The target is a bacterial protein containing a MobA-like NTP transferase domain. Its site is made mostly of loops, where prolines and other nonpolar side chains lie among histidines and charged residues. The binder is a helical miniprotein of 66 residues.

Target sequence: MTYVKAKSNSAFSPMRDPIDRHPLHIGIVLLVGGQSKRMGCNKQLLPWRGKTVLDAVCGALHCGWEDYVKPAEFCKLPFVAVTGDDHEKLEPIVTSYGFEVVRNEHPERGQGLSIAIGVRYLVEKSPIPLDGILFSVGDQPLLTGNVVHQVISAFSDNFHSKTIVVPHYGANYQSGNPVLFGSHWFEPLQYIQGDQGGKTIIRGDGKDHVIKLWIRDDIGYDIDTPDDFERLKERESEA

Starting binder: MRKLTTEERFEVYYEVAKKNGLVDFYNRVKGGEKMTDEDLREAFKNLNQEDYHIILDFLYFAAALR

Structure prediction before any mutation:
């Protein structure tokens, strides 16, 4: 099993001059319709760094995308957030980062429906065809723009319509988000059912097209329980 | 691997645009006109994958020179 190492942000200044490099057209689907029954609250709205966890995710996505491709007058941000429960609280946050919003009215049917909704929206609405779609979730408080940029850069450096980039975090190589799928997968992604999300493609027909991007830092942390959030806050004050 | 000059790059963009019936689109973009979503959708609808990337590169290159 072979991993591609993520580069250190502090030692490297990427060359993102359009004159020097052909940029790919990458969209973002942010899945924020998930339920957090274990916590008794919406974990995306938890106070974090003076705002919310969702603010941190949106900021990282926006910054990482802009580091790869500077916004241009001919191109709107190809960003959509798919909401479900709590949409009234989440929509103001995501729209402040330039996301359009589409509501999944049946979040109980699993994450696959939200993925299909987001892909369909971007593919139909983008005036310029997309080369790929990056998928993220709203509960990754440690996500950074550097990680987002590295996922997009790995896709660009290994570009094929079938390319899939999956980050793997820390010493245990824990796979996580954000995951980037090339345009070949847009149709199959629209038929995903249940809670498996994109894993059926990654473990199935897409298996031989996966770039496993190793990110040395253990920053792919998702909040799943109140204890997870307390450990995160403890980790942050010790840094 | 050889870098193209600015003039050589515009020659490539023009030839691809001409091949695809996009000379008017090419001249408007190069002249600094803002393209609408409908303009972009029309320009990209029939491009094969190689030509699509060349026209996309043209848009970014032209924008960067302004």
């Amino acid at each position: 099993m072979t991993y591609v190492k993520a580069k250190s942000n502090s030692a490297f200044s990427p060359m993102r001059d359009p004159i020097d490099r052909h940029p790919l057209h990458i969209g973002i689907v942010l899945l924020v319709g998930g339920q957090s029954k274990r916590m008794g609250c919406n974990k995306q709205l938890l106070p974090w760094r003076g705002k919310t966890v969702l603010d941190a995710v949106c900021g990282a996505l926006h910054c990482g995308w802009e580091d790869y491709v500077k916004p241009a007058e001919f191109c709107k941000l190809p960003f959509v957030a798919v909401t479900g429960d709590d949409h009234e609280k989440l929509e103001p946050i995501v729209t402040s980062y330039g996301f359009e919003v589409v509501r999944n009215e049946h979040p109980e049917r699993g994450q696959g429906l939200s993925i299909a909704i987001g892909v369909r929206y971007l593919v139909e609405k983008s005036p310029i065809p997309l080369d790929g779609i990056l998928f993220s979730v709203g509960d990754q408080p440690l996500l950074t723009g550097n990680v987002v940029h590295q996922v997009i850069s790995a896709f660009s450096d290994n570009f094929h319509s079938k390319t899939i980039v999956v980050p793997h975090y820390g010493a245990n190589y824990q796979s996580g988000n954000p995951v980037l799928f090339g345009s070949h997968w847009f149709e199959p992604l629209q038929y995903i059912q249940g809670d498996q999300g994109g894993k059926t493609i990654i473990r199935g027909d897409g298996k031989d097209h996966v770039i496993k991007l190793w990110i040395r830092d253990d920053i792919g942390y998702d909040i799943d329980t109140p204890d997870d959030f307390e450990r995160l806050k403890e980790r942050e004050s010790e840094a | 691997m050889r870098k193209l000059t600015t003039e050589e790059r515009f020659e490539v963009y023009y030839e691809v645009a001409k091949k695809n019936g996009l000379v008017d689109f090419y001249n408007r973009v190069k002249g600094g006109e803002k393209m609408t979503d409908e303009d972009l959708r029309e320009a990209f609808k029939n491009l094969n994958q190689e030509d699509y990337h060349i026209i996309l590169d043209f848009l970014y290159f032209a924008a960067a020179l302004r």

Nothing here is measured: the structures are computed, and each mutant's effect is inferred from its predicted interface.

Problem. Binder Arg41 hydrogen-bonds to the backbone of target Lys125, while Leu56 lies against the target's His22 and Ile128, and Tyr60 against its Pro23, Val69 and Phe74. Is R41L+L56F+Y60H predicted to bind more strongly or more weakly than the start, our first running best?

Solution. Far more weakly, with no reliable placement on the target. Leucine cannot make arginine's side-chain hydrogen bonds, but any of these swaps could be responsible.

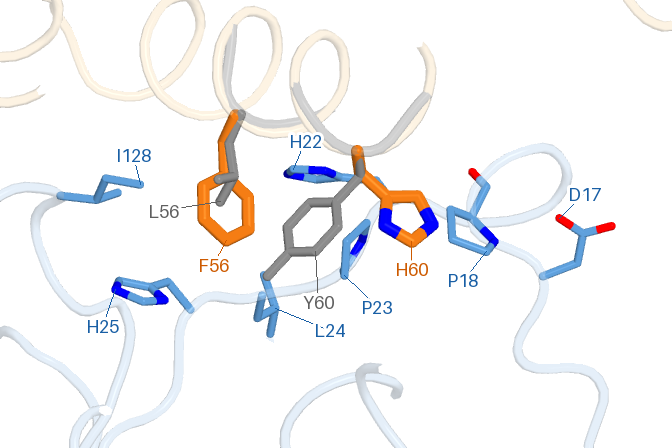
Y60H and L56F, overlaid on the earlier pose near target His22, Pro23 and Ile128, with old side chains gray, new ones orange and target residues blue. Each close-up shows one of several predicted models, with close polar atoms joined by dashes; some don't hold up in repeat predictions, and the text doesn't count them.

Problem. Binder Tyr52 hydrogen-bonds to target Asp131 and the Pro129 backbone, Tyr60 covers target Pro23, Val69 and Phe74, and Leu65 has no lasting partner. After Y52F+Y60R+L65H, does predicted binding go down?

Solution. Yes, it goes down, and the binder shifts. Phe52 lacks the hydroxyl and loses the hydrogen bonds. Arg60 bonds to the target's Leu24 backbone but leaves its Phe74. Either loss may matter.

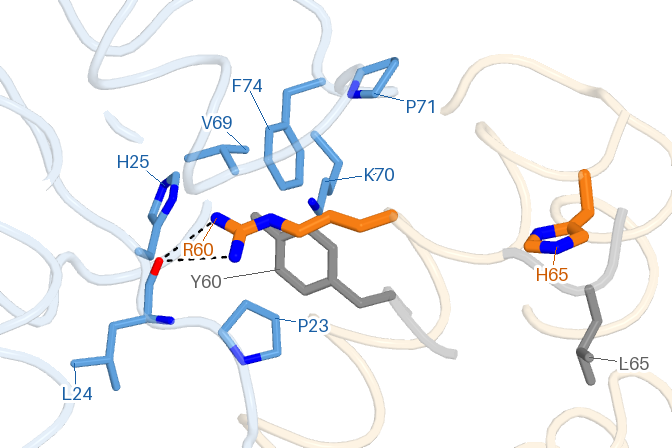
Y60R and L65H with target Pro23, Leu24, Val69 and Phe74.

Problem. Binder His53 touches target His22 and Phe159 and hydrogen-bonds to Asp131; binder Leu59 rests on target Phe74. Would H53D+L59V be a predicted gain or loss?

Solution. A large loss, leaving the pose uncertain. Asp53 would plausibly repel target Asp131, and the shorter valine may also contribute.

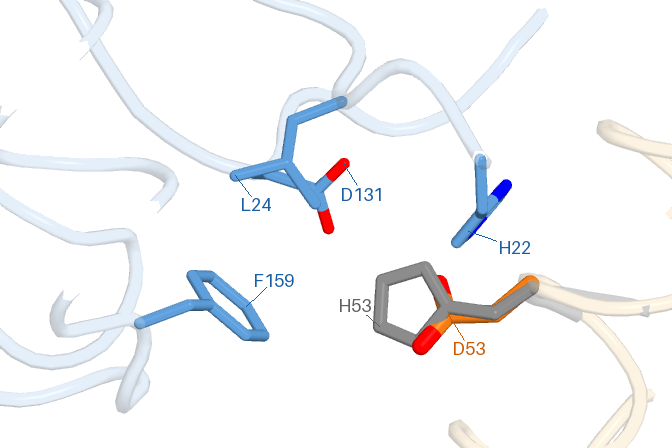
H53D, overlaid on the earlier pose, with target His22, Asp131 and Phe159.

Problem. Binder Arg41 reaches target Lys125 and Pro127, Leu56 meets target His22 and Ile128, and Phe61 makes no regular contact. Is R41Q+L56F+F61I expected to bind more strongly or more weakly than the running best?

Solution. Much more weakly, again without a trustworthy pose. Glutamine can donate hydrogen bonds but lacks arginine's reach and charge. With L56F recurring, though, the blame cannot be assigned.

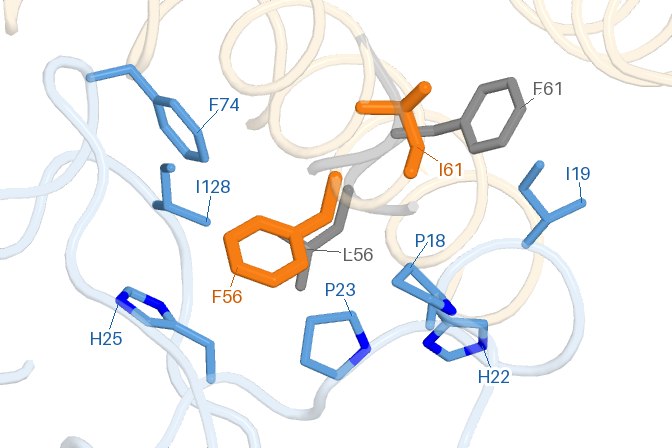
L56F and F61I with target Ile19, His22 and Ile128.

Problem. Binder Arg9 leans on target Ile19, Gln49 grazes target Phe159, and Leu59 contacts target Phe74. Does R9Q+Q49N+L59Q lower predicted binding?

Solution. Yes, sharply. The binder moves, Gln9 only brushes target Pro18, and Gln59 only brushes target Ile128. Giving up nonpolar contact at both places probably hurts.

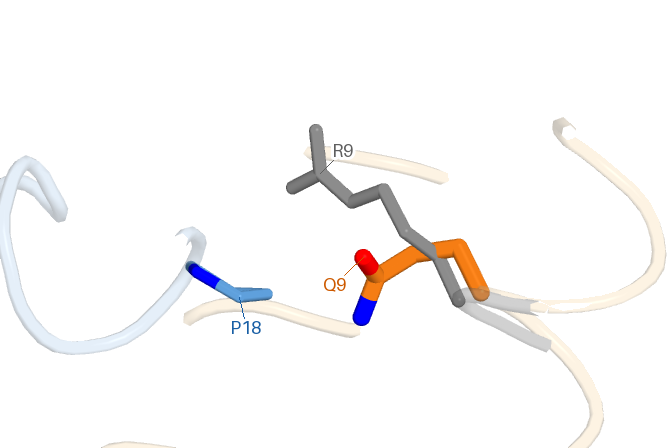
R9Q beside target Pro18, with the old binder overlaid on the new pose.

Problem. Binder Arg41 and Phe44 line the target loop, the first at Lys125 and Pro127, the second at Ile128 and Pro129. Would R41F+F44M bring a computed gain or loss?

Solution. A heavy loss, with no dependable pose. Leu56 is intact this time, which strengthens the suspicion that Arg41 matters, although removing the ring at 44 could also explain it.

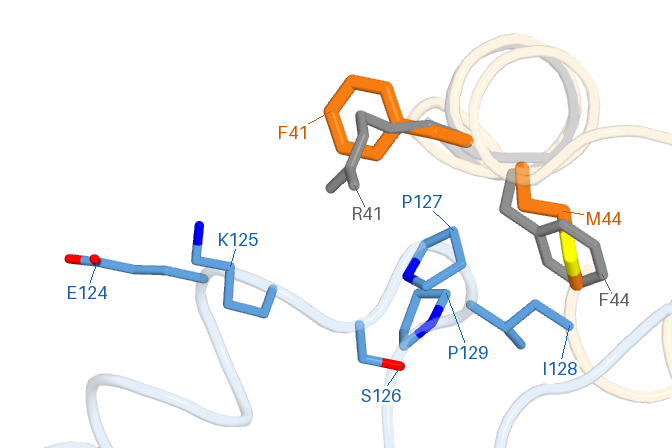
R41F and F44M, overlaid on the earlier pose, along target Lys125 to Pro129.

Problem. Binder Leu40 sits on target Pro127 and Ile128, Gln49 skims target Phe159, and Leu56 adjoins target His22 and Ile128. Is L40M+Q49N+L56F a stronger or weaker predicted binder?

Solution. Far weaker. Yet Met40 adds target Phe74, and Phe56 spreads across the target's Pro23, Leu24, His25, Phe74 and Ile128. The contacts do not explain the drop, though every mutant so far carrying Phe56 fares badly.

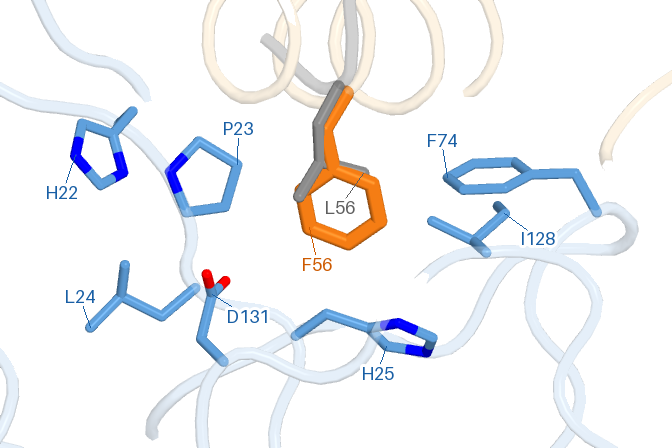
L56F among target Pro23, Leu24, His25, Phe74 and Ile128.

Problem. Binder Leu56 spans target His22 and Ile128, while Phe61 has no consistent partner. After L56V+F61V, does modelled binding fall?

Solution. Yes, steeply. Val56 keeps target His22 but loses Ile128, and binder Tyr60 leaves target Val69. Position 56 may need leucine's particular size and shape, though Phe61 could also be supporting the binder's fold.

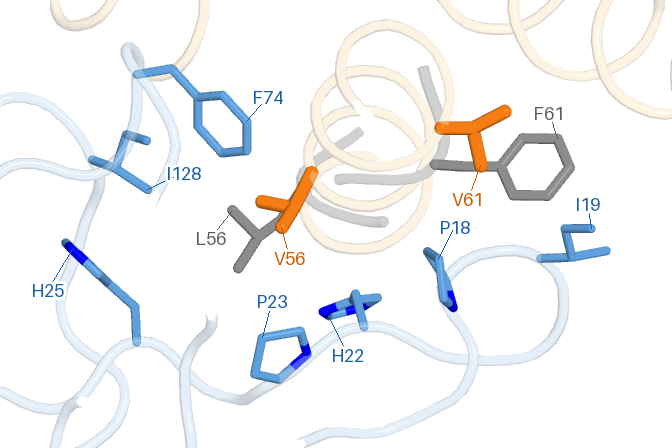
L56V and F61V with target Ile19, His22 and Ile128.

Problem. Binder Gln49 lightly touches target Phe159, Leu59 lies on target Phe74, and Ala63 just reaches that same ring. Would Q49N+L59Y+A63M be a predicted gain or loss?

Solution. Neither, so the running best stands. In a shifted pose, Tyr59 meets target Phe74 and Ile128, and Met63 meets target Ala72. This patch seems to accept larger side chains.

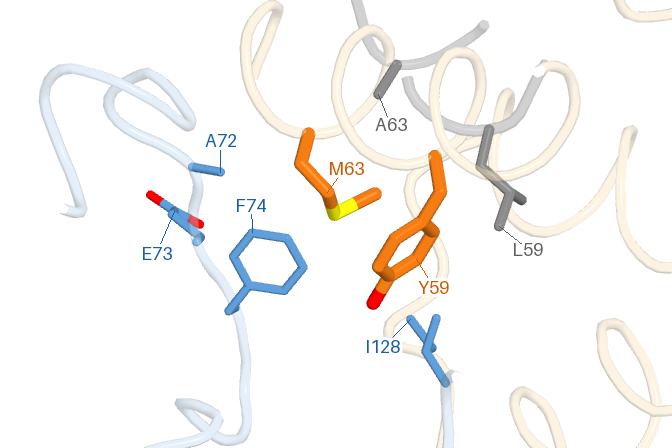
L59Y and A63M with target Ala72, Phe74 and Ile128.

Problem. Binder Glu50 has no stable contact, and Tyr52 hydrogen-bonds to target Pro129 and Asp131. Is E50D+Y52R predicted to be stronger or weaker than the running best?

Solution. Stronger, and both swaps are carried forward. Arg52 stays on target Pro129 and forms a salt bridge with Asp131, while binder Gln49 settles on target Phe159 and His53 on target Leu24. Asp50 stays clear of the target, so a positive charge near target Asp131 is the likelier, though unproven, cause.

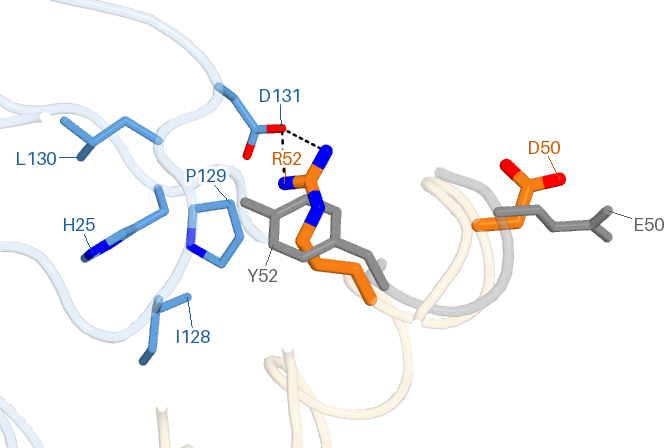
Y52R and E50D with target Pro129 and Asp131.

Problem. In the new running best, Asp57 rests on target Pro23 and Leu59 on target Phe74. Does D57E+L59Q reduce predicted binding?

Solution. Yes, it does. Glu57 gains target Ile19 and a hydrogen bond to His22, but binder Tyr60 loses target Phe74. Gln59 still touches that ring, and its polar amide is probably a poorer partner than leucine.

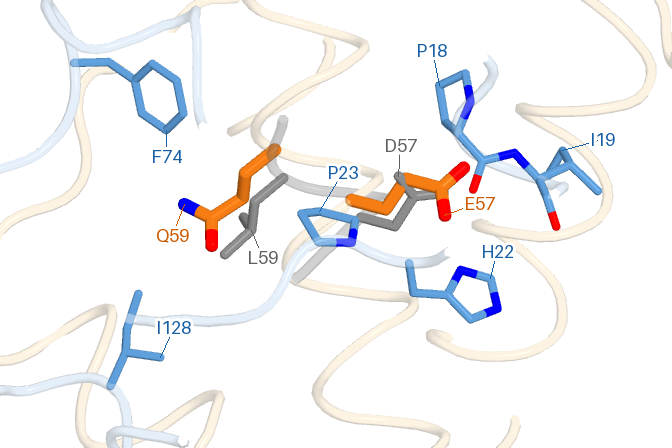
D57E and L59Q with target Ile19, His22, Pro23 and Phe74.

Problem. Binder Leu56 now nestles among target Pro23, His25, Phe74 and Ile128, with Asp57 also on target Pro23. Would L56R+D57N be an expected gain or loss?

Solution. A large loss, although Arg56 pairs with target Asp131 and both new residues hydrogen-bond to the target's backbone. Arg56 abandons target Phe74 and Ile128, so polar bonds apparently fail to replace leucine's nonpolar fit.

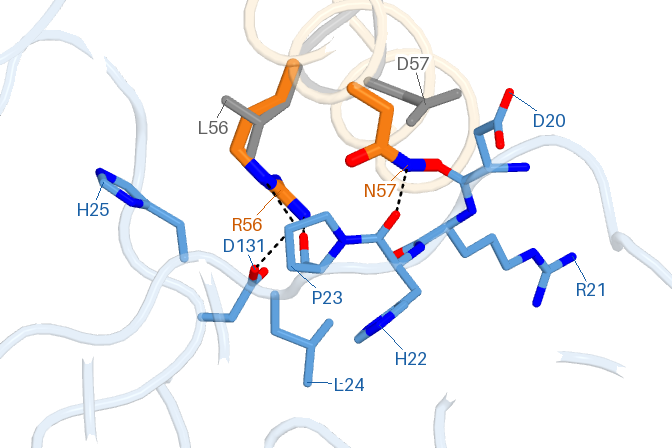
L56R and D57N with target Asp20, Pro23, His25 and Asp131.

Problem. Binder Asn48 has no fixed partner, Arg52 pairs with target Asp131, and Asp57 touches target Pro23. Is N48D+R52Y+D57S computed to bind more strongly or more weakly?

Solution. More weakly. Tyr52 recovers its old hydrogen bonds and Ser57 bonds to the target's His22 backbone, but binder Gln49 leaves target Phe159. This fits a preference for arginine at 52 without isolating it.

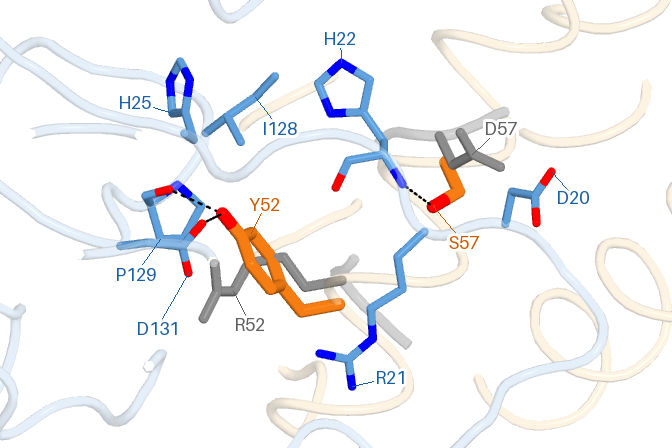
R52Y and D57S with target His22, Pro129 and Asp131.

Problem. Binder Asp37 currently lies against target Pro127, and Asp39 makes no persistent contact. After D37A+D39E, does predicted binding drop?

Solution. No, it stays about level, and the swaps are not kept. Ala37 still touches target Pro127, suggesting that the acid is dispensable here.

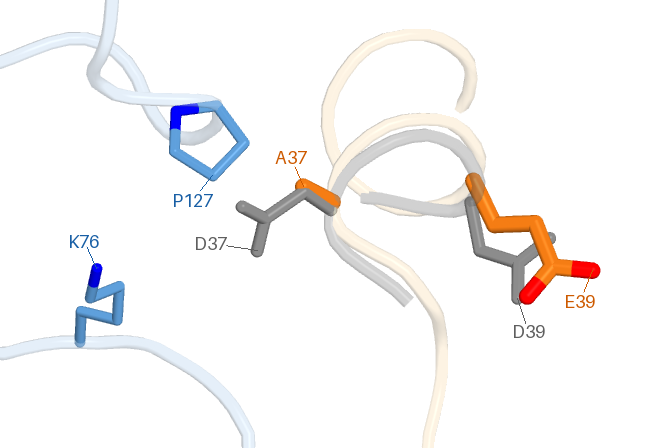
D37A and D39E with target Lys76 and Pro127.

Problem. Binder Lys3 hardly reaches target Asp17, while Phe44 covers target Ile128 and Pro129. Would K3R+F44V be a modelled gain or loss?

Solution. A severe loss. Arg3 finds no partner, Val44 only skims the target loop, and in the shifted pose binder Arg41 loses its bond to target Lys125. Valine is probably too small to brace this loop.

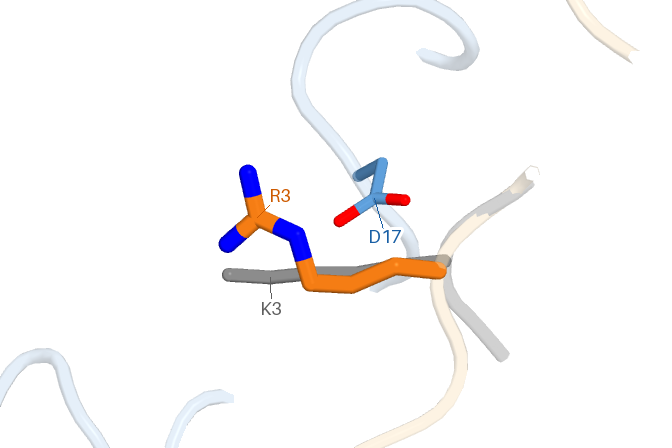
K3R near target Asp17, with the old binder overlaid on the new pose.

Problem. Binder Lys34 grazes target Glu73, Phe44 lies on target Ile128 and Pro129, and Ala63 brushes target Ala72 and Phe74. Is K34R+F44Y+A63V predicted to be stronger or weaker?

Solution. Stronger, so it becomes the running best. Arg34 forms a salt bridge with target Glu73, as does binder Arg66. Tyr44 preserves the ring's contacts, and Val63 sits against target Phe74. Any of these could help. Binder Arg52 loses its salt bridge, so that pairing seems inessential.

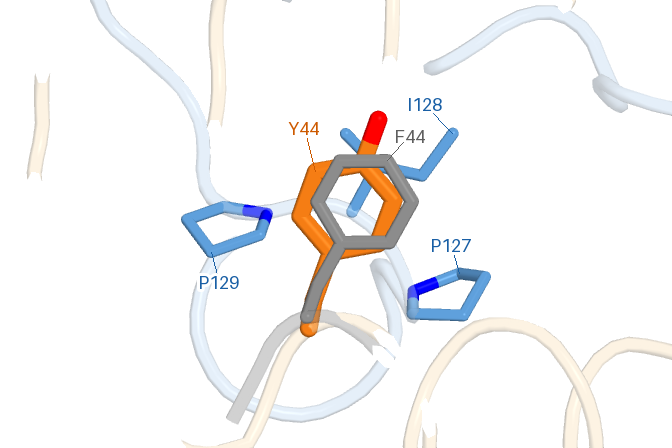
F44Y with target Pro127, Ile128 and Pro129.

Problem. Binder Arg52 now rests on target Pro129, and Leu59 on target Phe74. Does R52Y+L59I send predicted binding down?

Solution. Yes, a long way. Both new residues keep those partners, but the pose shifts, and binder Arg9, Arg34 and Gln49 lose contacts. Isoleucine's branching near the backbone may suit this helix poorly, or arginine may be missed; local contacts cannot decide.

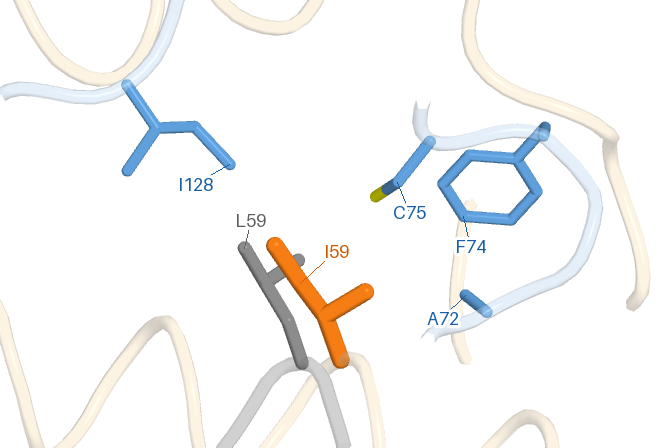
L59I with target Ala72, Phe74 and Ile128.

Problem. Binder Arg34 pairs with target Glu73, and Tyr44 spans target Ile128 and Pro129. Would R34N+Y44V be a predicted gain or loss?

Solution. A large loss. Short, neutral Asn34 leaves target Glu73, and Val44 keeps only target Ile128. Both plausibly cost something, and the return of binder Arg52's salt bridge does not compensate.

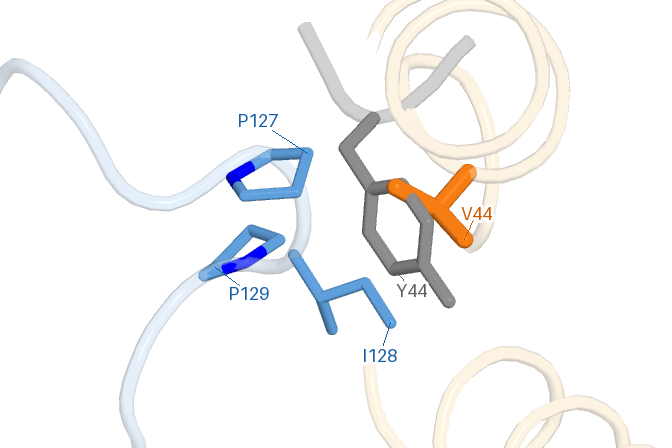
Y44V with target Pro127, Ile128 and Pro129.

The best design overall carries K34R+F44Y+E50D+Y52R+A63V. It is predicted to bind far better than the start, with a confidently modelled interface.

Final binder: MRKLTTEERFEVYYEVAKKNGLVDFYNRVKGGERMTDEDLREAYKNLNQDDRHIILDFLYFAVALR

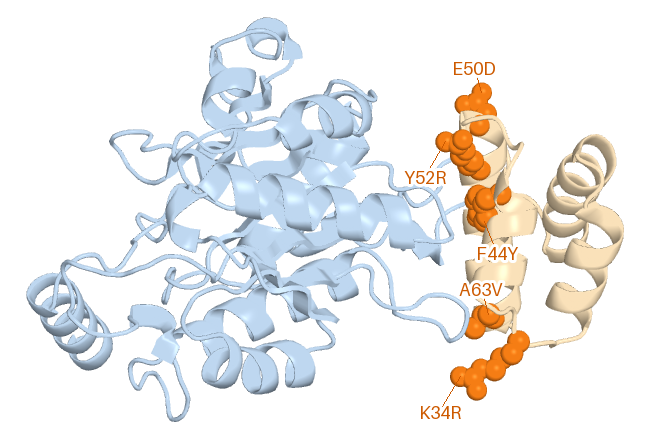
The final complex, with the target pale blue, the binder pale orange and side chains that differ from the start as orange spheres.

What does this target want? Since the swaps always come in groups, the answer rests on patterns. The predictions favor a nonpolar center on target Pro23 and Phe74, made of binder Leu56, Leu59 and Tyr60, with Val63 alongside. Along target Pro127 to Pro129, they favor binder Leu40 and an aromatic ring at 44. Around that center they favor binder Arg41 at the target's Lys125 backbone, Arg34 at its Glu73, Arg52 at its Pro129, and His53 at its Asp131.

They disfavor replacing Arg41 or Leu56, valine at 44, an acid at 53, and glutamine, valine or isoleucine at 59. Above all, they give no reason to trade a good nonpolar fit for extra hydrogen bonds or salt bridges.